Fitting a helical minibinder to a Rosaceae receptor ligand binding domain

A surface that mixes exposed hydrocarbon with charges and open backbone poses a chemical problem: a binder must cover the greasy parts without leaving polar groups stranded away from water. The target here, a receptor ligand binding region domain-containing protein from Rosaceae, presents such a surface across helices, strands and loops. The binder has 72 residues in three helices.

Target sequence: MAAAAAAVENTKIPVNVGVVVDLDAPSGKTYLSCIKMALQDFYASHAHFNTRLVLHTRNSNQTVVGAAAAALDLIKNVEVQAILGPETSMQASFVVNLGDEAHVPIVSFSASVPL

Starting binder: SEITEEEIEERIDEFFKLFEKYAKKAGNKEVEKIVKNLHKSAKKVLKELYKKAKDGDKDALVKFKALDAIFL

Co-folded model of the target and the binder:
């Protein structure tokens, strides 16, 4: 029962990954639902993987400052190994700078932002 | 366990096929665009980190290993 569920979690290595997205927008909520379902299916077909992604989501509040604050919290307090997002090029340029200082890879929703 | 850059890329593509499937089922065009952009970014970041790490960039090596750990 509860012990069996805990044993499954204890045999896998959690990989903390941050998500910075606009949670006040319907697209942000839909994005999170889709990524969770995709992760469930991905691991269902790869049960042998030793690791499991653990998502930690923060709201960008549609601002550069909001995205930067979210990223800093994820880097400093959660100690994520990577960050997905943020959505805009201006938000992403600030978050990439934080990732560079902290040695955390940033995978933004904007393909135009340099590493 | 070490996997190749090609294997990591294949697993990224496999994951994003699932992600795009759910974005299409949701019928949200903005989410579909976000997922496509994230897919392109993930592959670009992987390739750039791999190249830099092979050239001796220690920061890139740390970041590449963080991405690699996802698929072990």
């Amino acid at each position: 029962m509860a012990a069996a569920a805990a044993a499954v979690e204890n045999t896998k290595i959690p990989v903390n990954v941050g998500v910075v997205v606009d949670l006040d927008a319907p697209s942000g909520k839909t994005y999170l639902s889709c990524i969770k379902m995709a992760l469930q299916d991905f691991y269902a077909s790869h049960a042998h993987f030793n690791t499991r992604l653990v998502l930690h989501t923060r709201n960008s509040n549609q601002t550069v400052v909001g995205a930067a604050a979210a990223a800093l919290d994820l880097i400093k307090n959660v100690e994520v190994q990577a960050i997905l997002g943020p959505e805009t090029s201006m938000q992403a340029s600030f978050v990439v700078n934080l990732g560079d200082e902290a040695h955390v890879p940033i995978v933004s929703f904007s393909a135009s932002v340099p590493l | 366990s070490e996997i190749t850059e090609e294997e990591i890329e294949e697993r990224i593509d496999e994951f994003f096929k699932l992600f795009e499937k759910y974005a299409k089922k949701a019928g949200n065009k903005e989410v579909e665009k976000i997922v496509k952009n994230l897919h392109k970014s993930a592959k670009k970041v992987l390739k750039e980190l791999y190249k830099k790490a092979k050239d001796g960039d220690k920061d890139a090596l740390v970041k590449f290993k963080a991405l690699d750990a996802i698929f072990l």

All structures and binding effects below are computed, and however reasonable they look, none is a measurement. Each candidate adds mutations to the running best and is compared with it. Target residues are labelled as such, and all others belong to the binder.

1. Y22T, K44E and E48T together bring a large decrease in predicted affinity. No reliable complex emerges, so only the old contacts can guide us. Y22, on helix 1, lies across target C34, M37 and A38 and hydrogen-bonds to target D41, a reach that threonine probably cannot match. On helix 2, E48 rests against target L115, while K44 is peripheral. The starting design remains the running best.

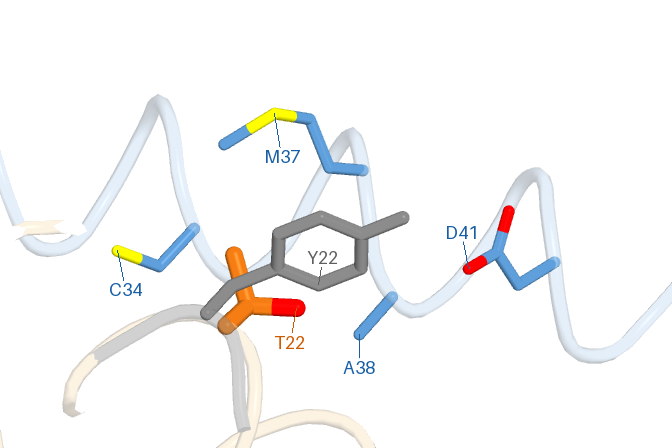
Y22T near target C34, M37, A38 and D41, with the candidate laid onto the earlier pose (old side chain gray, new one orange, target residues blue). Dashes in these pictures mark polar contacts in a single prediction; the text goes by what most predictions agree on, which may be fewer bonds.

2. The candidate with A26P and L38I ranks far worse. Its placement on the target is again uncertain. L38, on helix 2, originally nestles among target Y31, V107 and F109, where isoleucine's branch near the backbone may fit poorly. A26 only grazes the target, but proline could distort helix 1.

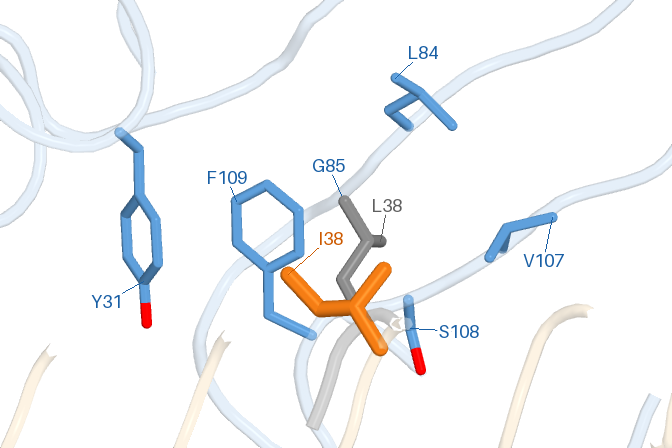
L38I with target Y31, L84, G85, V107, S108 and F109.

3. L18A, N37S and L67A are strongly disfavored by the calculation, which yields no dependable pose. Each helix has a side chain shortened: L18 had covered target A38, D41 and F42, N37 had met target F109, and L67 had met target P105. Losing so much contact surface at once plausibly undermines the fit.

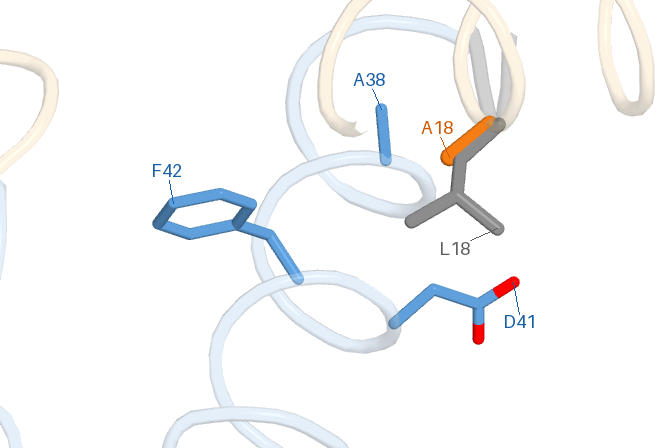
L18A with target A38, D41 and F42.

4. With L18A, S41R and K63E, predicted affinity falls steeply. A18 reaches only target A38, and neighboring F15 loses target I35 and F42. On helix 2, R41 hydrogen-bonds to the backbone of target S110, where serine used target S108. On helix 3, E63 gives up lysine's salt bridge to target D100 and most of its packing. Lost nonpolar cover and the charge reversal could both contribute.

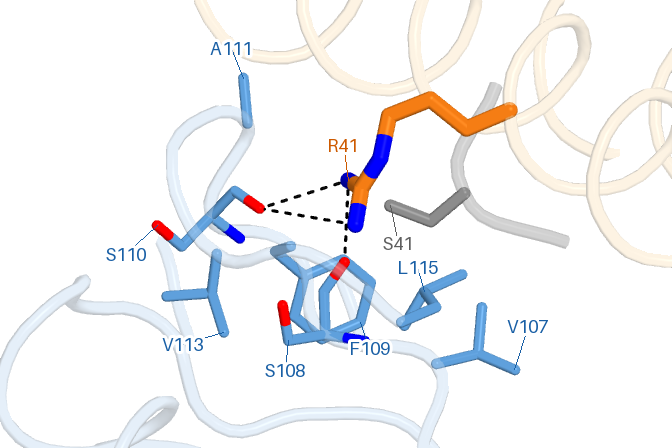
S41R with target V107 through A111, V113 and L115.

5. F15L, V45T and L67V leave predicted affinity essentially unchanged. On helix 1, L15 retains target A38, L39 and F42 but loses target I35. T45 and V67 only brush target V107 and P105, respectively. Some trimming is evidently tolerated, perhaps because position 15 stays large and hydrophobic. The starting design stays in place.

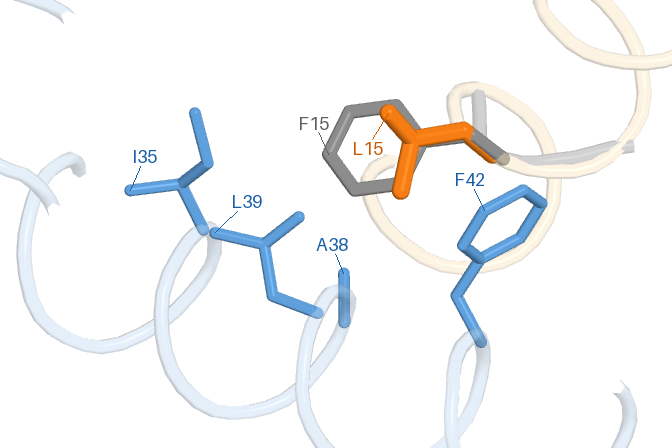
F15L with target I35, A38, L39 and F42.

6. The pair N37H and E48K ranks worse. Both helix 2 positions keep their partners, target F109 and L115 respectively, and each adds a hydrogen bond to that partner's backbone. The contacts do not explain the decline. In general, a new hydrogen bond need not help, since it replaces bonds to water.

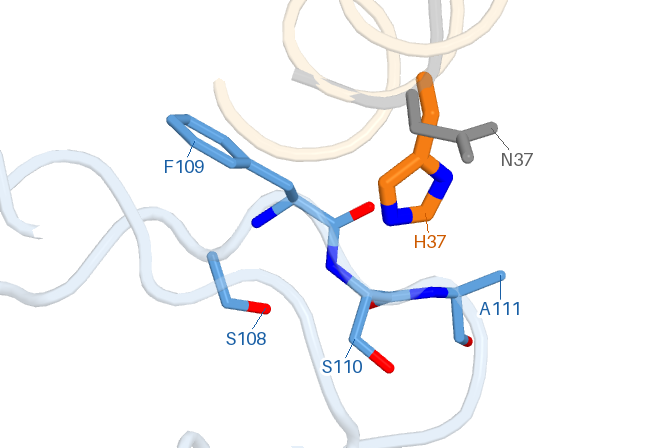
N37H with target S108, F109, S110 and A111.

7. Combining E30I with I70E sharply decreases predicted affinity. I30, on helix 2, meets target S27 as glutamate did. On helix 3, I70 had rested on target L53, and its replacement sets a carboxylate against target V15 and L53. Taking a charge out of water into these nonpolar strand residues is the likelier cost.

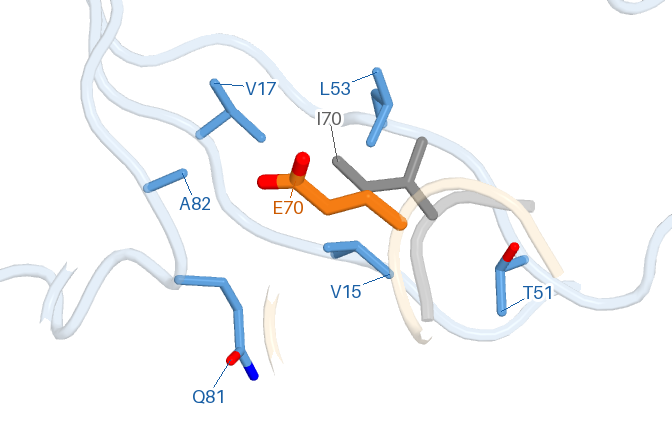
I70E with target V15, V17, T51, L53, Q81 and A82.

8. I34M, S41N and A42L increase predicted affinity. All sit on helix 2. Flexible M34 keeps target Y31 and F109 and extends to target E87. N41 hydrogen-bonds to the backbone of target S110 as well as S108, and L42 presses against target V107, which alanine hardly reached. Fuller coverage may explain their joint gain, and all three enter the running best.

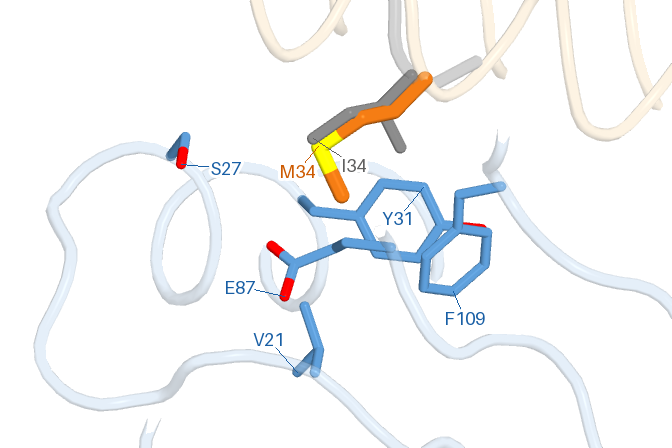
I34M with target V21, S27, Y31, E87 and F109.

9. The calculation disfavors L42A, A69G and L72F. Returning to A42 loosens the contact with target V107. G69 loses alanine's backbone hydrogen bond to target T51, possibly because glycine makes the end of helix 3 more mobile. Terminal F72 keeps the backbone bond to target N50. The result is consistent with a useful L42, without isolating it.

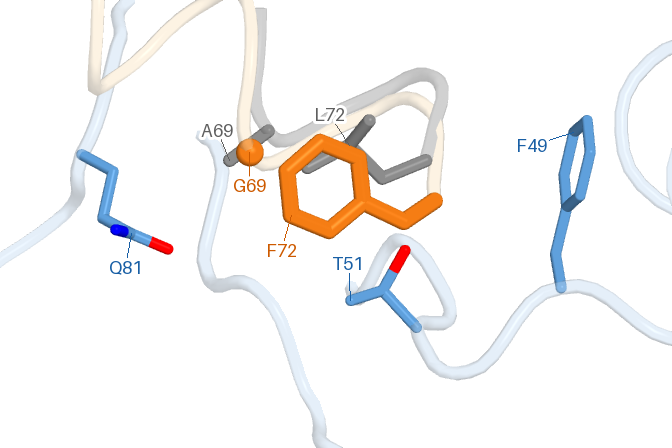
L72F and A69G with target F49, T51 and Q81.

10. After E30D and N41S, the candidate ranks about level with the running best. The shorter D30 draws back from target S27, and S41 keeps the backbone bond to target S108 while losing that to target S110. Unless the effects cancel, asparagine's extra bond is worth little, which points toward M34 or L42 for the earlier gain. Neither mutation is kept.

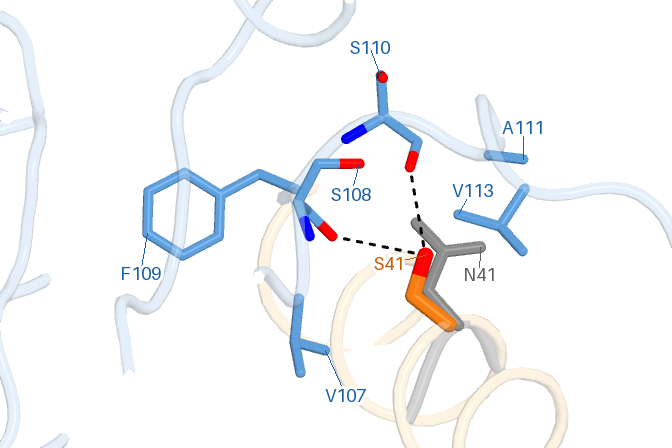
N41S with target V107 through A111 and V113.

11. A candidate carrying E30K, V31A and A69L ranks better. Early in helix 2, K30 still meets target S27, while the smaller A31 keeps target S27 and T30 but releases target Y31. Loop residue N28 now touches target S27 and T30, suggesting a closer approach. L69 adds nonpolar contact with target V15 and preserves the backbone bond to target T51. Although K21 loses its salt bridge to target D41, this set becomes the running best.

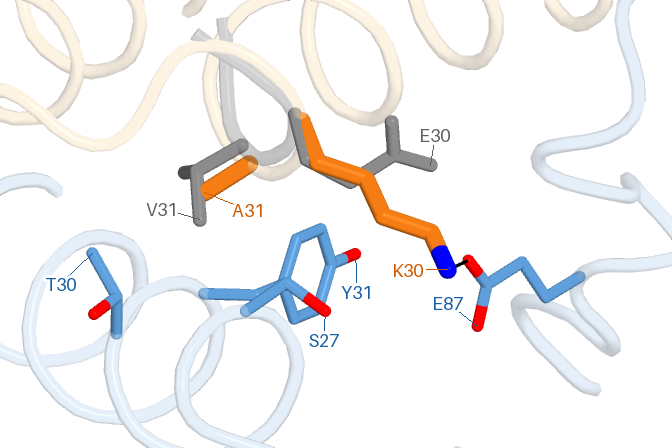
V31A and E30K with target S27, T30, Y31 and E87.

12. Predicted affinity drops a long way with F15M, L18V and F71Y. M15 loses target A38, and V18 loses target D41 and F42, thinning helix 1's cover of the target helix. Position 71 makes only glancing contact with either ring. Every candidate that shortens L18 has fared badly, though always with other mutations present.

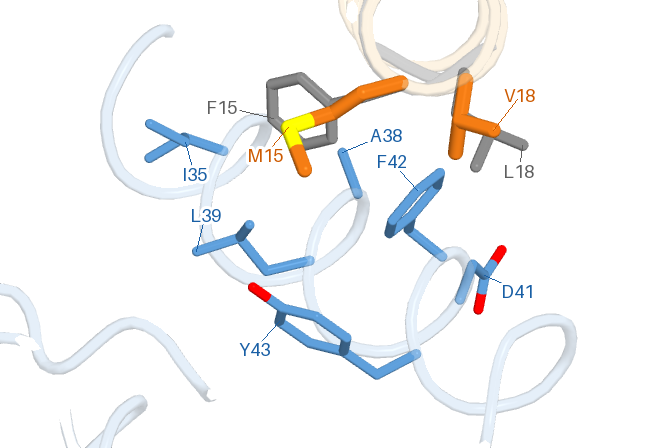
F15M and L18V with target I35, A38, L39, D41, F42 and Y43.

13. F19L with D59S is favored by the calculation. On helix 1, L19 gives up target Y31 but holds target C34, I35 and A38, and F15 regains target I35. On helix 3, S59 preserves the hydrogen bond to target H103 while removing a negative charge near target D100. Less repulsion, an easier helix fit or both may be responsible. Both mutations are carried forward.

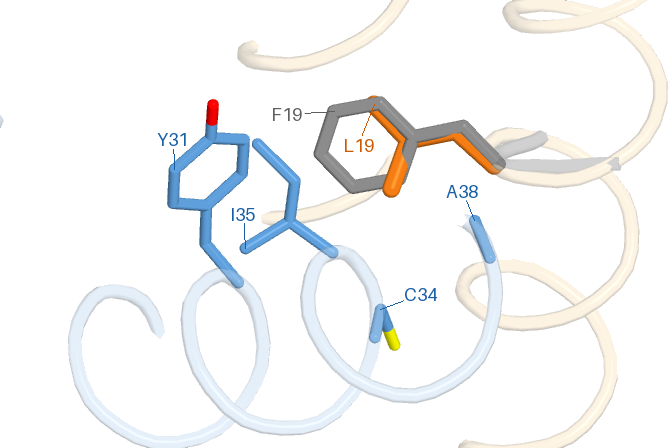
F19L with target Y31, C34, I35 and A38.

14. R11I and L38H decrease predicted affinity. On helix 1, I11 adds target F42 to arginine's contact with target F49. H38 hydrogen-bonds to target Y31 but sits among target L84, V107 and F109. That largely nonpolar pocket probably suits leucine better than a polar ring, even one with a bonding partner.

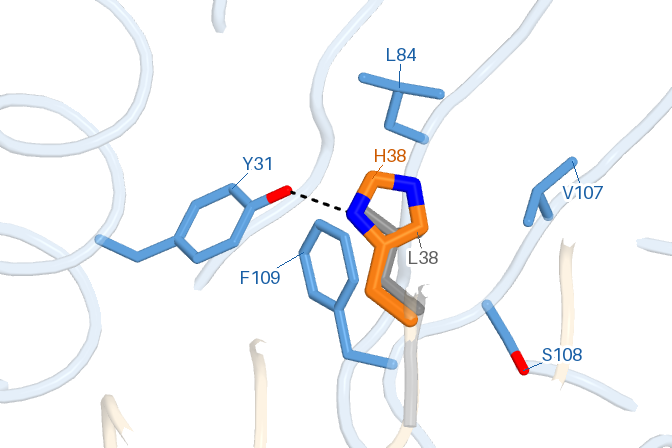
L38H with target Y31, L84, V107, S108 and F109.

15. The set V35F, N41V and L72H ranks much worse. On helix 2, bulky F35 adds target C34 to its contact with target Y31, while N28 and K30 lose target S27, as if pushed away. V41 has no side-chain group to bond with the backbone of target S108 or S110. H72 also loses the terminal backbone bond to target N50, so several causes are possible.

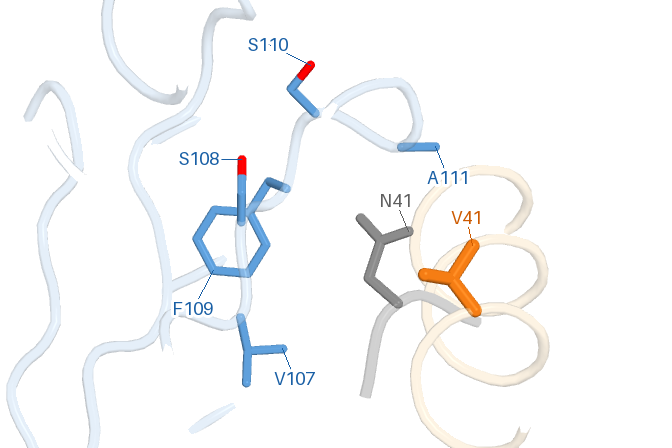
N41V with target V107 through A111.

16. For A23W, K63W and L69N, the calculation gives a large loss of affinity. W23, on helix 1, reaches target Y31 and C34, but N28 loses its nearby contacts. W63 bonds to the backbone of target Q81 and keeps target P105, at the price of the salt bridge to target D100 and contact with target H103 and V104. Polar N69 abandons target V15. The added rings apparently fail to offset these losses.

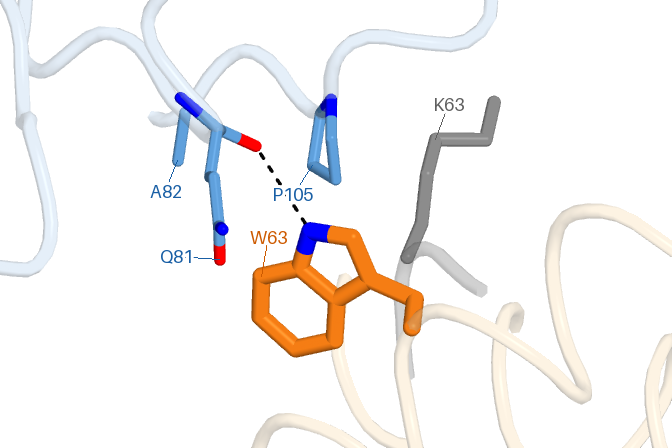
K63W with target Q81, A82 and P105, the old binder laid onto the new pose.

17. With R11Y and L67Y, the candidate ranks worse. Y11 spreads over target F42, H46 and F49, whereas arginine met only the last. Y67, however, scarcely reaches target P105 and V107, where leucine fitted closely, and I70 loses target V17. A ring at 67 may unsettle helix 3, though a cost from replacing R11 cannot be excluded.

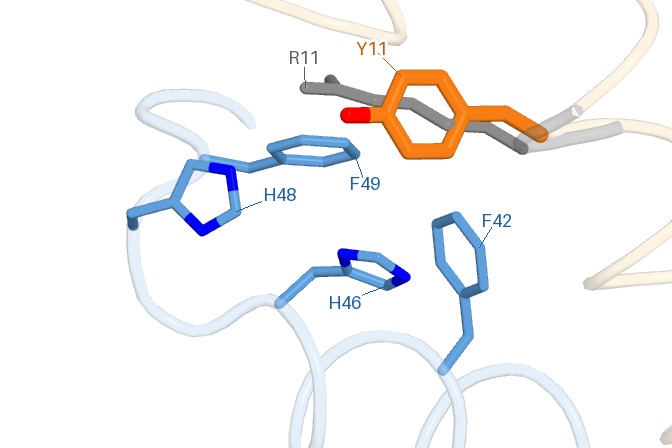
R11Y with target F42, H46, H48 and F49.

The best design overall is candidate 13, which carries F19L, E30K, V31A, I34M, S41N, A42L, D59S and A69L. It ranks far better than the starting binder, and its interface is predicted with confidence.

Final binder: SEITEEEIEERIDEFFKLLEKYAKKAGNKKAEKMVKNLHKNLKKVLKELYKKAKDGDKSALVKFKALDLIFL

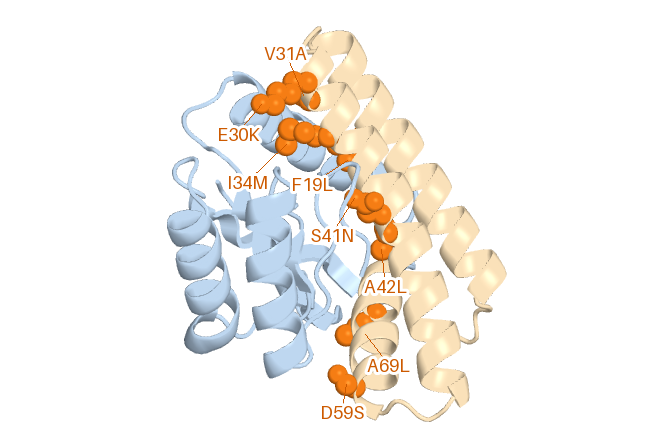
The final complex, with the target pale blue, the binder pale orange and side chains that differ from the start as orange spheres.

The predictions favor a binder that covers this target's nonpolar patches with well-sized side chains, although grouped mutations make each single preference an inference. Helix 1 appears to need a large hydrophobic residue at 15, leucine at 18 and 19, and Y22 to cover the target helix from C34 to F42 and bond to target D41. On helix 2, the favored pattern is a small residue at 31, methionine at 34 and leucine at 38 and 42, facing target Y31, L84, V107 and F109. Position 41 suits serine or asparagine, either of which can bond to the target backbone.

For helix 3, the predictions favor neutral serine at 59 and positive lysine at 63 near target D100 and H103. They also favor aliphatic residues at 67, 69 and 70 against target P105, V15, V17 and L53, with backbone bonds to target N50 and T51 intact. They argue against shortening L18, putting polar or charged groups at 38 or 70, removing the charge at 63, and placing large rings at 23, 35 or 67. Extra hydrogen bonds or contacts alone do not reliably raise predicted affinity.